# Mutations in a minibinder against an AA9 lytic polysaccharide monooxygenase

The target is an AA9 family lytic polysaccharide monooxygenase from Dikarya.

Target sequence: MKCVSLLLSLAAAVPAHTIFQEIGINGVMQARYDYMRLPSYDGPITDVTSTYMACNGGPNPLVQISNDVASVTAGSTITLQWVQTLTTDFDTGLIIDSSHLGPVMVYMAKVSSATGPIPNSGWFKIYEDGYDPSTKTWAVTKLINNKGKVTVTIPSCLPAGDYLFRGEIIALHAASSYPGAQCYMECAQLRIMSGGTTTPTTYNIPGIYNPTDLGITFNLYNGFTSYTIPGPPVFTC

Starting binder sequence: MSEEEIERDLFIIDKFLAIVEYRFKRLETLAEELKTSDDPGKVMRKFIKALRSFIRSVKNLEKFLEEFKEKLR

Co-folded model of the target and the binder:
């Protein structure tokens, strides 16, 4: 009775989750779940030192590692589709609760196989959007207004090969102390068929964020005027 | 297995089933589109791709169910 009631209460009381679960390629949305590694738990990761920061999968396992790899060219645009749960309707459903303000980032890592192990190393950032002080607008608010979509460009200079493509949201509504920031991330499986020869500076995940980073421990409610997006700088060709 | 472990695994099974159900509904949608499409060949190519994705999601569920069954011994 208490255990069942508590589980039902927790499920009912955790309304704000989000999952990156579909990609678009050059403006053409692919089938839902294709190319994706999908979590079994749609809640956040709050331990920024966890190995699960890379492509999710804990404490509960991934319910899908797709066998499909999306073939693209370097310089292609990728649209990330976020929505609250694996069954939420993209057009009519919630994207993420509007209180979950924070930045949106995209990372990539070159791997030997896009369906293979999640690496600790080799990660580089290709996109970030945080807080615009002139409009007082967060990336999450723009994402919600765009029906859960954000579009980024794969750097045109990247070598051909297999990559993991990591979308991330950090929600800051409970981030005034650590643990508190809520990290949401999933990985898509890409193959760059043709590109360039530039090798980006790479970083470790975990390792890109520290508990004391200004973008990880941050108070939304104290009259802030700016926000420093955590992690490495965006890679550009 | 503890009661908590069983409840966690049943929750995970529900997520596998959600993907299977969504992919089956997509097959139904494409079958309806085929009836009225101006380009049935294109719709049929989408249908075959969607069918392969559906079969894979069923196989993923089966694999997890076999693992769950072994824990019940």
């Amino acid at each position: 009775m208490k255990c069942v009631s508590l589980l039902l209460s927790l499920a009912a009381a955790v309304p704000a989750h989000t999952i990156f679960q579909e990609i678009g390629i050059n403006g053409v949305m692919q089938a839902r779940y294709d190319y994706m590694r999908l979590p079994s738990y749609d809640g956040p990761i709050t331990d920024v030192t966890s190995t699960y920061m890379a492509c999710n999968g804990g404490p509960n396992p991934l319910v899908q590692i797709s066998n499909d790899v999306a073939s693209v060219t370097a310089g292609s645009t990728i649209t990330l589709q976020w929505v609250q749960t694996l069954t939420t309707d993209f057009d009519t459903g919630l994207i993420i609760d509007s209180s979950h303000l924070g930045p949106v980032m995209v990372y990539m890592a070159k791997v030997s196989s896009a369906t293979g192990p999640i690496p600790n190393s080799g990660w580089f950032k290709i996109y970030e959007d945080g807080y615009d002080p002139s409009t007082k607008t967060w990336a999450v608010t723009k994402l919600i207004n765009n029906k859960g979509k954000v579009t980024v460009t794969i750097p045109s200079c990247l070598p051909a090969g297999d990559y993991l493509f990591r979308g991330e949201i950090i929600a800051l509504h409970a981030a005034s102390s650590y643990p508190g920031a809520q990290c949401y991330m999933e990985c898509a499986q890409l193959r760059i068929m043709s590109g360039g020869t530039t090798t980006p500076t790479t970083y470790n995940i975990p390792g890109i964020y520290n508990p004391t980073d200004l973008g990880i421990t941050f108070n939304l409610y104290n009259g802030f005027t700016s926000y420093t997006i955590p992690g490495p700088p965006v890679f550009t060709c | 297995m503890s009661e908590e472990e069983i409840e966690r695994d049943l929750f995970i099974i529900d997520k596998f089933l959600a993907i299977v159900e969504y992919r089956f509904k997509r097959l139904e949608t494409l079958a309806e589109e085929l009836k009225t499409s101006d380009d049935p060949g294109k719709v049929m190519r989408k249908f075959i791709k969607a069918l392969r994705s559906f079969i894979r999601s069923v196989k993923n569920l089966e694999k997890f169910l076999e693992e769950f069954k072994e824990k019940l011994r």

All structures and binding outcomes described here are computed, and none has been tested by experiment.

## 1. R56N

In the starting design, which is the first template, R56 on binder helix 2 rests against target N67. Shortening it to asparagine is predicted to strengthen binding. N56 keeps that contact and adds a hydrogen bond to the backbone of target I65, probably because a short amide suits the exposed backbone of this loop. Elsewhere, binder K49 gains a salt bridge to target D68, and binder F64 meets target P61. This design becomes the template.

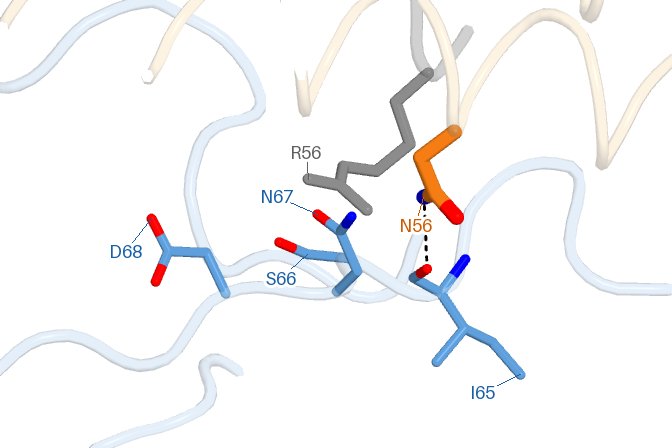
R56N beside target I65, N67 and D68, with the old side chain in gray, the new one in orange and target residues in blue. Each close-up shows one of several predicted models, with close polar atoms joined by dashes; the description keeps to bonds found in a majority of the models.

## 2. F11Q, I12N and N60L

On binder helix 1, F11 grazes target S40, while I12 lies against target S40 and N60. The binder's own N60, on helix 2, brushes target V63, Q64 and I65. The predicted effect of the three mutations is strongly negative, and no reliable binding mode emerges. Making the hydrophobic pair polar may be costly, as may placing leucine near target backbone, but these effects cannot be separated. The template is unchanged.

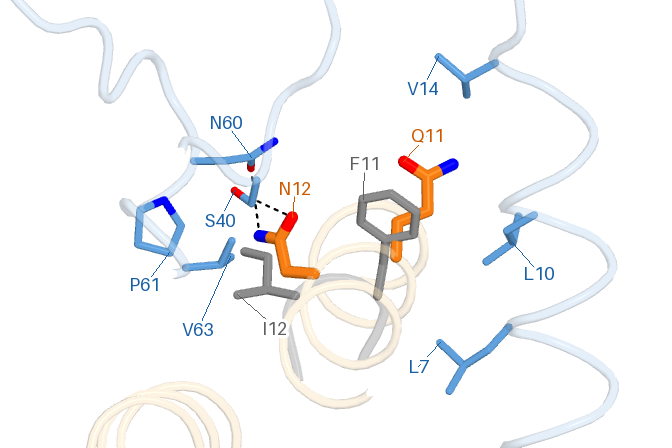
I12N and F11Q, shown with target S40, N60, P61 and V63.

## 3. F16D, A18K and Y22E

Along binder helix 1, F16 contacts target V63 and A18 lightly touches target T87. Y22 lies against target R32 and Y33 and hydrogen-bonds to the R32 backbone. With all three made charged, the design is expected to be a much weaker binder. Its placement is uncertain, so no new contacts can be assigned. Charged groups are costly to bury and plausibly suit the target's valine and tyrosine poorly. The mutations are dropped.

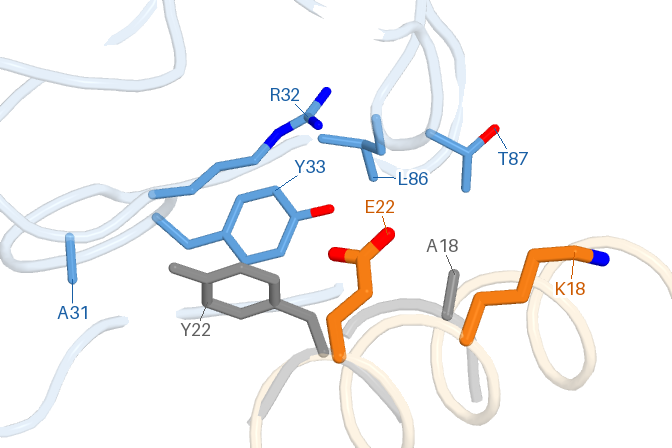
Y22E and A18K, overlaid on the template's pose, near target R32, Y33 and T87.

## 4. I12N, Y22F and K49R

Binder I12 sits against target S40 and N60, and binder Y22 against target R32 and Y33. On helix 2, K49 forms salt bridges with target D34 and D68 and both touches and hydrogen-bonds to target Y35. This design comes out far behind in the prediction.

N12 hydrogen-bonds to target S40, and F22 keeps the ring contacts without the backbone hydrogen bond. R49 only skims target D68, and binder F64 leaves target P61. The lost salt bridges are a plausible cause, suggesting that positive charge alone is insufficient, though K49R is not isolated. The template stays.

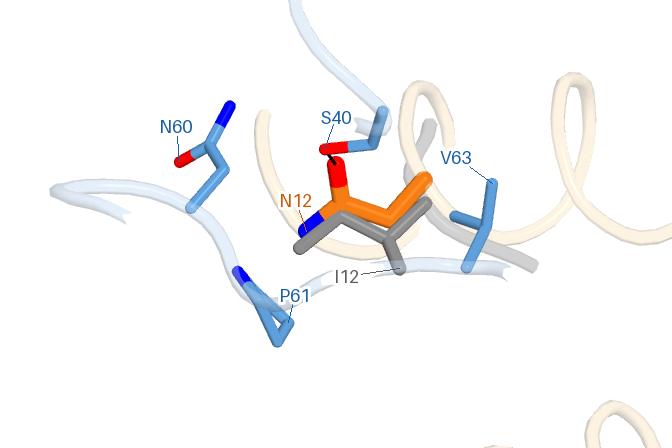
I12N among target S40, N60, P61 and V63.

## 5. K15E, I19H and R23I

These positions follow one face of binder helix 1. K15 contacts target S40, I19 contacts target Y33 and V63, and R23 pairs with target D34 while hydrogen-bonding to target Q64. The mutations are predicted to weaken binding greatly, leaving no dependable model of the complex. Isoleucine cannot supply arginine's polar interactions, and histidine brings polarity to a hydrophobic contact, so several losses may combine. None is kept.

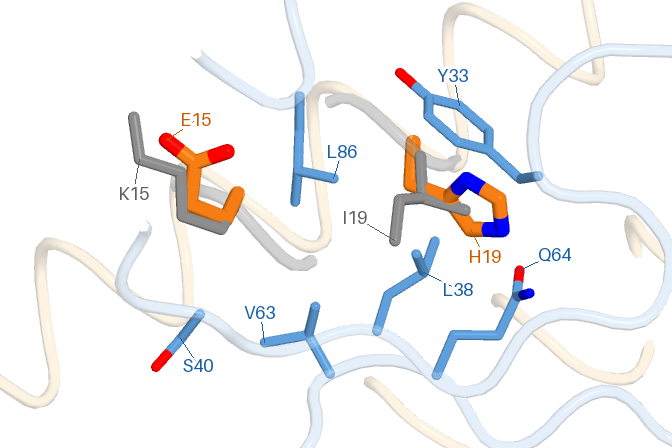
I19H and K15E, superimposed on the template's pose, with target Y33, S40 and V63.

## 6. F16H

Binder F16 presents its ring to target V63. Exchanging it for histidine leaves predicted binding essentially unchanged. H16 still meets that valine, although binder F64 loses target P61. The position apparently tolerates a smaller, more polar ring, and the template retains F16.

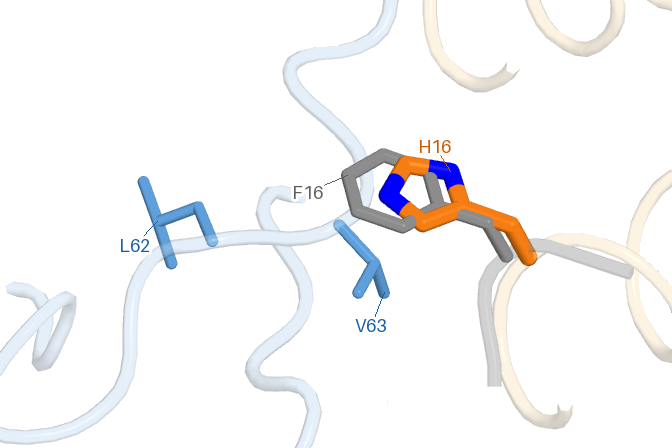
F16H next to target L62 and V63.

## 7. K15H, F16V and R23V

In the template, binder K15 touches target S40, binder F16 touches target V63, and binder R23 engages target D34 and Q64. The combined predicted effect is negative. H15 and V16 make only glancing contact, and V23 has no consistent partner.

The binder shifts: its R26 pairs with target D34 and its I19 reaches target I65, while its N56 leaves target N67. The substitute salt bridge may not make up for losing R23, though the shift obscures individual effects. The template is retained.

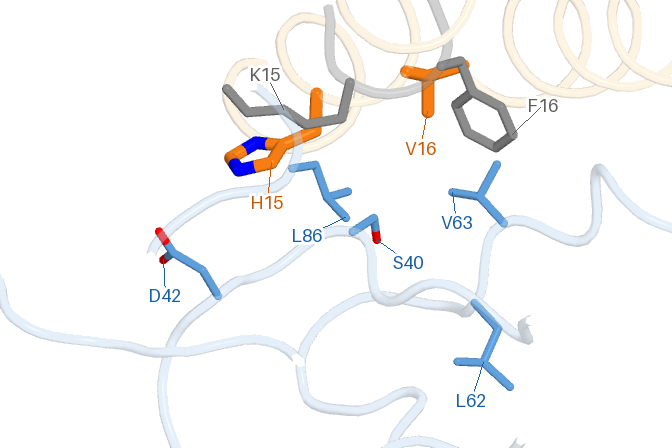
K15H and F16V, with target S40, L62 and V63.

## 8. Y22E, R23P and N56V

Binder Y22 contacts target R32 and Y33, and neighbouring R23 engages target D34 and Q64. On helix 2, N56 bonds to the backbone of target I65 and touches target N67. A much weaker binder is expected from this set, and the prediction settles on no trustworthy arrangement. Proline may distort helix 1, while the ring at 22 and the hydrogen-bonding side chains at 23 and 56 all disappear. The set is discarded.

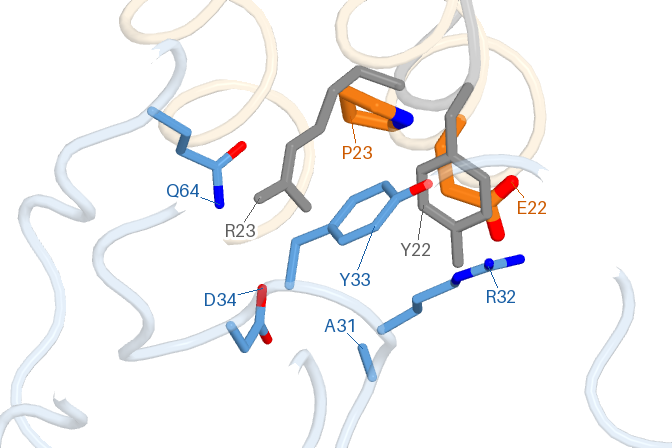
Y22E and R23P near target R32, Y33, D34 and Q64.

## 9. F11T, K15G and I19F

Binder F11 skims target S40, binder K15 rests on it, and binder I19 lies against target Y33 and V63. In the prediction, the new design comes out far behind.

T11 reaches target Y41, G15 makes only faint contact, and F19 spreads across target Y33, L38, V63, Q64 and L86. Binder F16 gains target S40, but binder I12 loses target S40 and N60, and the salt bridge from binder R23 to target D34 breaks. The bulky ring may displace neighbouring contacts, and glycine may destabilize the helix. The template stands.

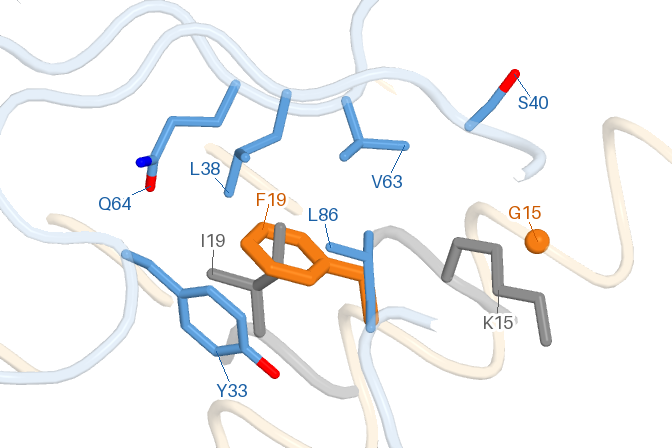
I19F and K15G amid target Y33, L38, S40, V63, Q64 and L86.

## 10. Y22H

Binder Y22 lies against target R32 and Y33 and hydrogen-bonds to the R32 backbone. With histidine here, the predicted effect is neutral. H22 keeps both contacts but loses the hydrogen bond. Meanwhile, binder I12 gains target P61, binder K15 gains target V63, and binder S53 hydrogen-bonds to target D34. The ring may matter more than the hydroxyl, or these gains may compensate. Y22 stays in the template.

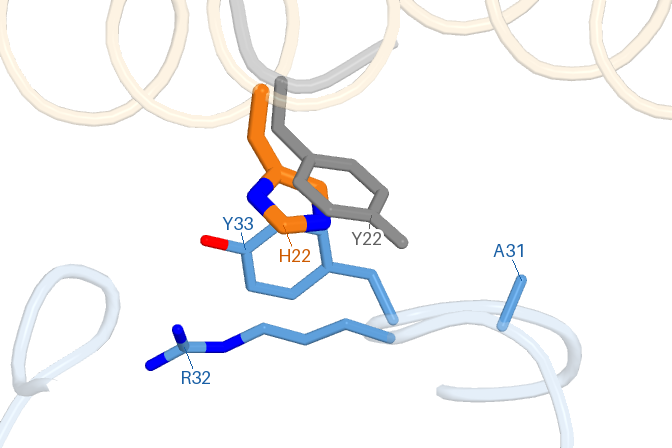
Y22H alongside target A31, R32 and Y33.

## 11. F16L, A18L and R23E

Binder F16 contacts target V63, binder A18 brushes target T87, and binder R23 interacts with target D34 and Q64. Together the mutations are predicted to weaken binding.

The binder repositions, with L16 against target V63 and Q64 and L18 lacking a regular partner. E23 pairs with target R32 and hydrogen-bonds to target Y33. Binder I12 trades target S40 and N60 for V63, which binder I19 loses, and binder K49 pairs with target E22. Charge reversal beside target D34 may drive this less favorable arrangement. It is not adopted.

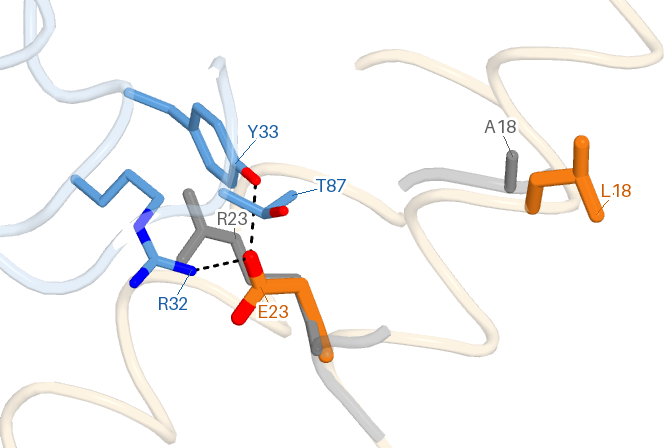
R23E and A18L with target R32, Y33 and T87, the old binder overlaid on the new pose.

## 12. A18L

Binder A18 only just reaches target T87. Leucine alone at this position is expected to give neither a stronger nor a weaker binder. L18 makes fuller contact with T87, while binder I19 loses target V63. The two changes may offset each other, and A18L alone seems unlikely to explain design 11. The template keeps alanine.

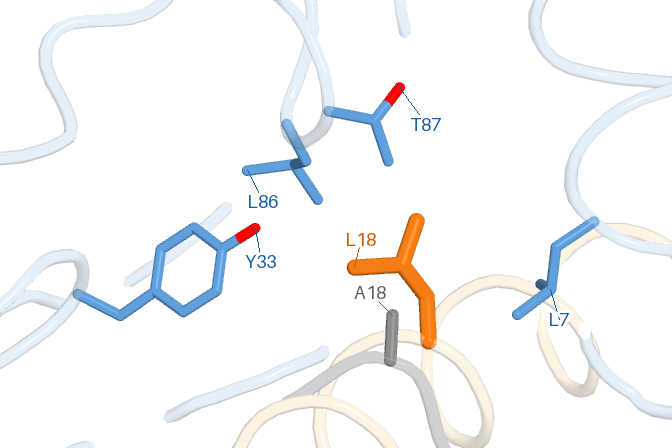
A18L near target Y33, L86 and T87.

## 13. F16V, R26H and S53D

On binder helix 1, F16 contacts target V63 and R26 contacts target A31. On helix 2, S53 grazes target D34 and N67. This combination comes out ahead in the prediction.

V16 and H26 keep their predecessors' partners, while D53 sits close to target D34 and D68, where like charges should repel. These contacts do not explain the gain. Adjustments elsewhere may contribute: binder N60 hydrogen-bonds to the backbone of target V63, binder N56 switches its hydrogen bond from target I65 to N67, and binder F11 settles on target S40. Binder I12 loses target S40, and binder I19 loses target V63. No single mutation can be credited, and all three enter the template.

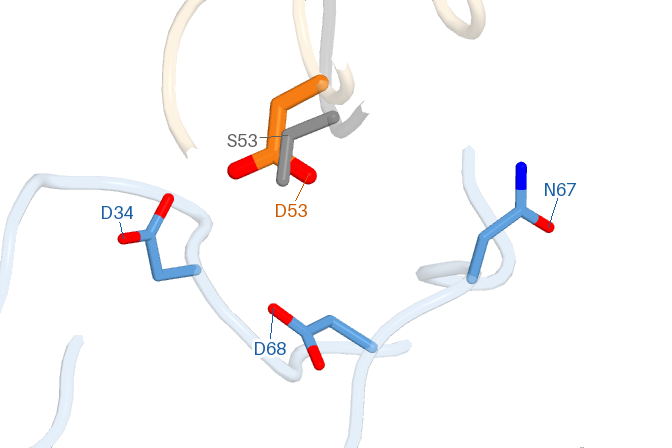
S53D beside target D34, N67 and D68.

## 14. N60H

Binder N60, on helix 2, now hydrogen-bonds to the backbone of target V63. Histidine in its place has a strongly negative predicted effect. H60 keeps the bond and also presses against V63, while binder N56 loses its packing against target N67. These modest changes hardly account for so large a drop, although the ring may fit the loop less well than a compact amide. The template keeps N60.

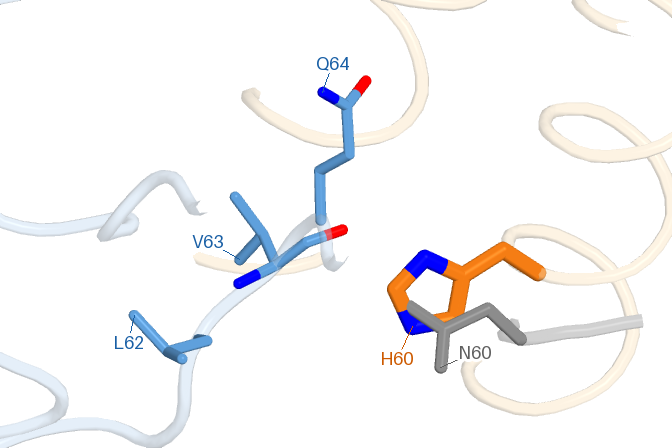
N60H with target L62, V63 and Q64.

## 15. K15Q, I19V and K59E

Binder K15 touches target S40 and binder I19 touches target Y33, whereas K59 on helix 2 has no persistent partner. The design is expected to be a far weaker binder, and its position on the target is unresolved. Shorter side chains at 15 and 19 may loosen packing, and removing positive charge may be unfavorable near the target's aspartates. The mutations are not carried forward.

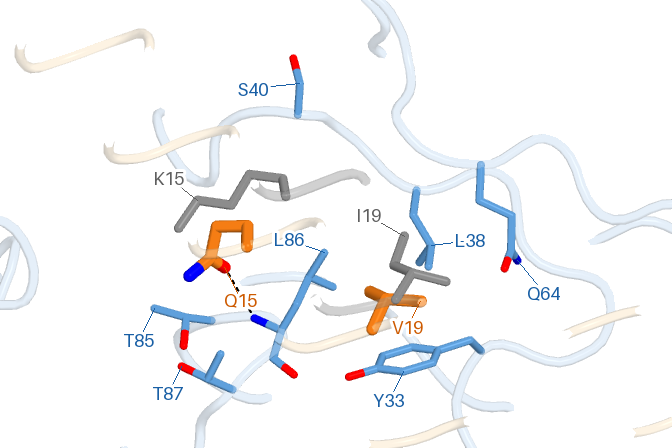
K15Q and I19V near target Y33, L38, S40 and L86.

## The final design and what the target favors

Design 13 is the best overall, carrying F16V, R26H, S53D and R56N. Its interface is confidently modelled, and it is expected to be a much stronger binder than the starting design.

Final binder sequence: MSEEEIERDLFIIDKVLAIVEYRFKHLETLAEELKTSDDPGKVMRKFIKALRDFINSVKNLEKFLEEFKEKLR

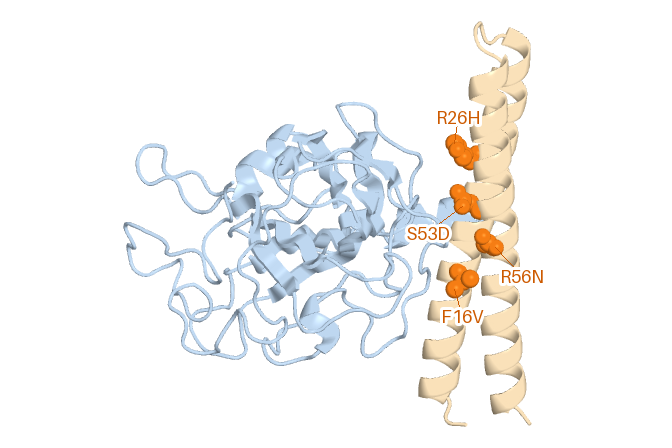
The final complex, with the target in pale blue, the binder in pale orange and side chains that differ from the start as orange spheres.

On binder helix 1, the predictions favor I12 against target N60, K15 against target S40, I19 against target Y33, and R23 paired with target D34. Every design replacing one of these falls behind, though always with other mutations present. Position 16 accepts phenylalanine, histidine or, in the final combination, valine against target V63. Position 22 accepts tyrosine or histidine against target R32 and Y33, and enlarging position 18 brings no predicted gain.

On binder helix 2, the predictions favor K49 between target D34 and D68, and compact amides at 56 and 60 that hydrogen-bond to the target loop from V63 to N67. The asparagines have the clearest support, since each position is tested by a single mutation. Binder D53 is tolerated near the target's aspartates but is not shown to help.

The predictions argue against histidine at binder position 60 and, less directly, against acidic residues at 16 and 22, proline or glycine within helix 1, and mutations that sacrifice the salt bridges of R23 or K49. They favor preserving the fit of both helices over adding contacts at any one position.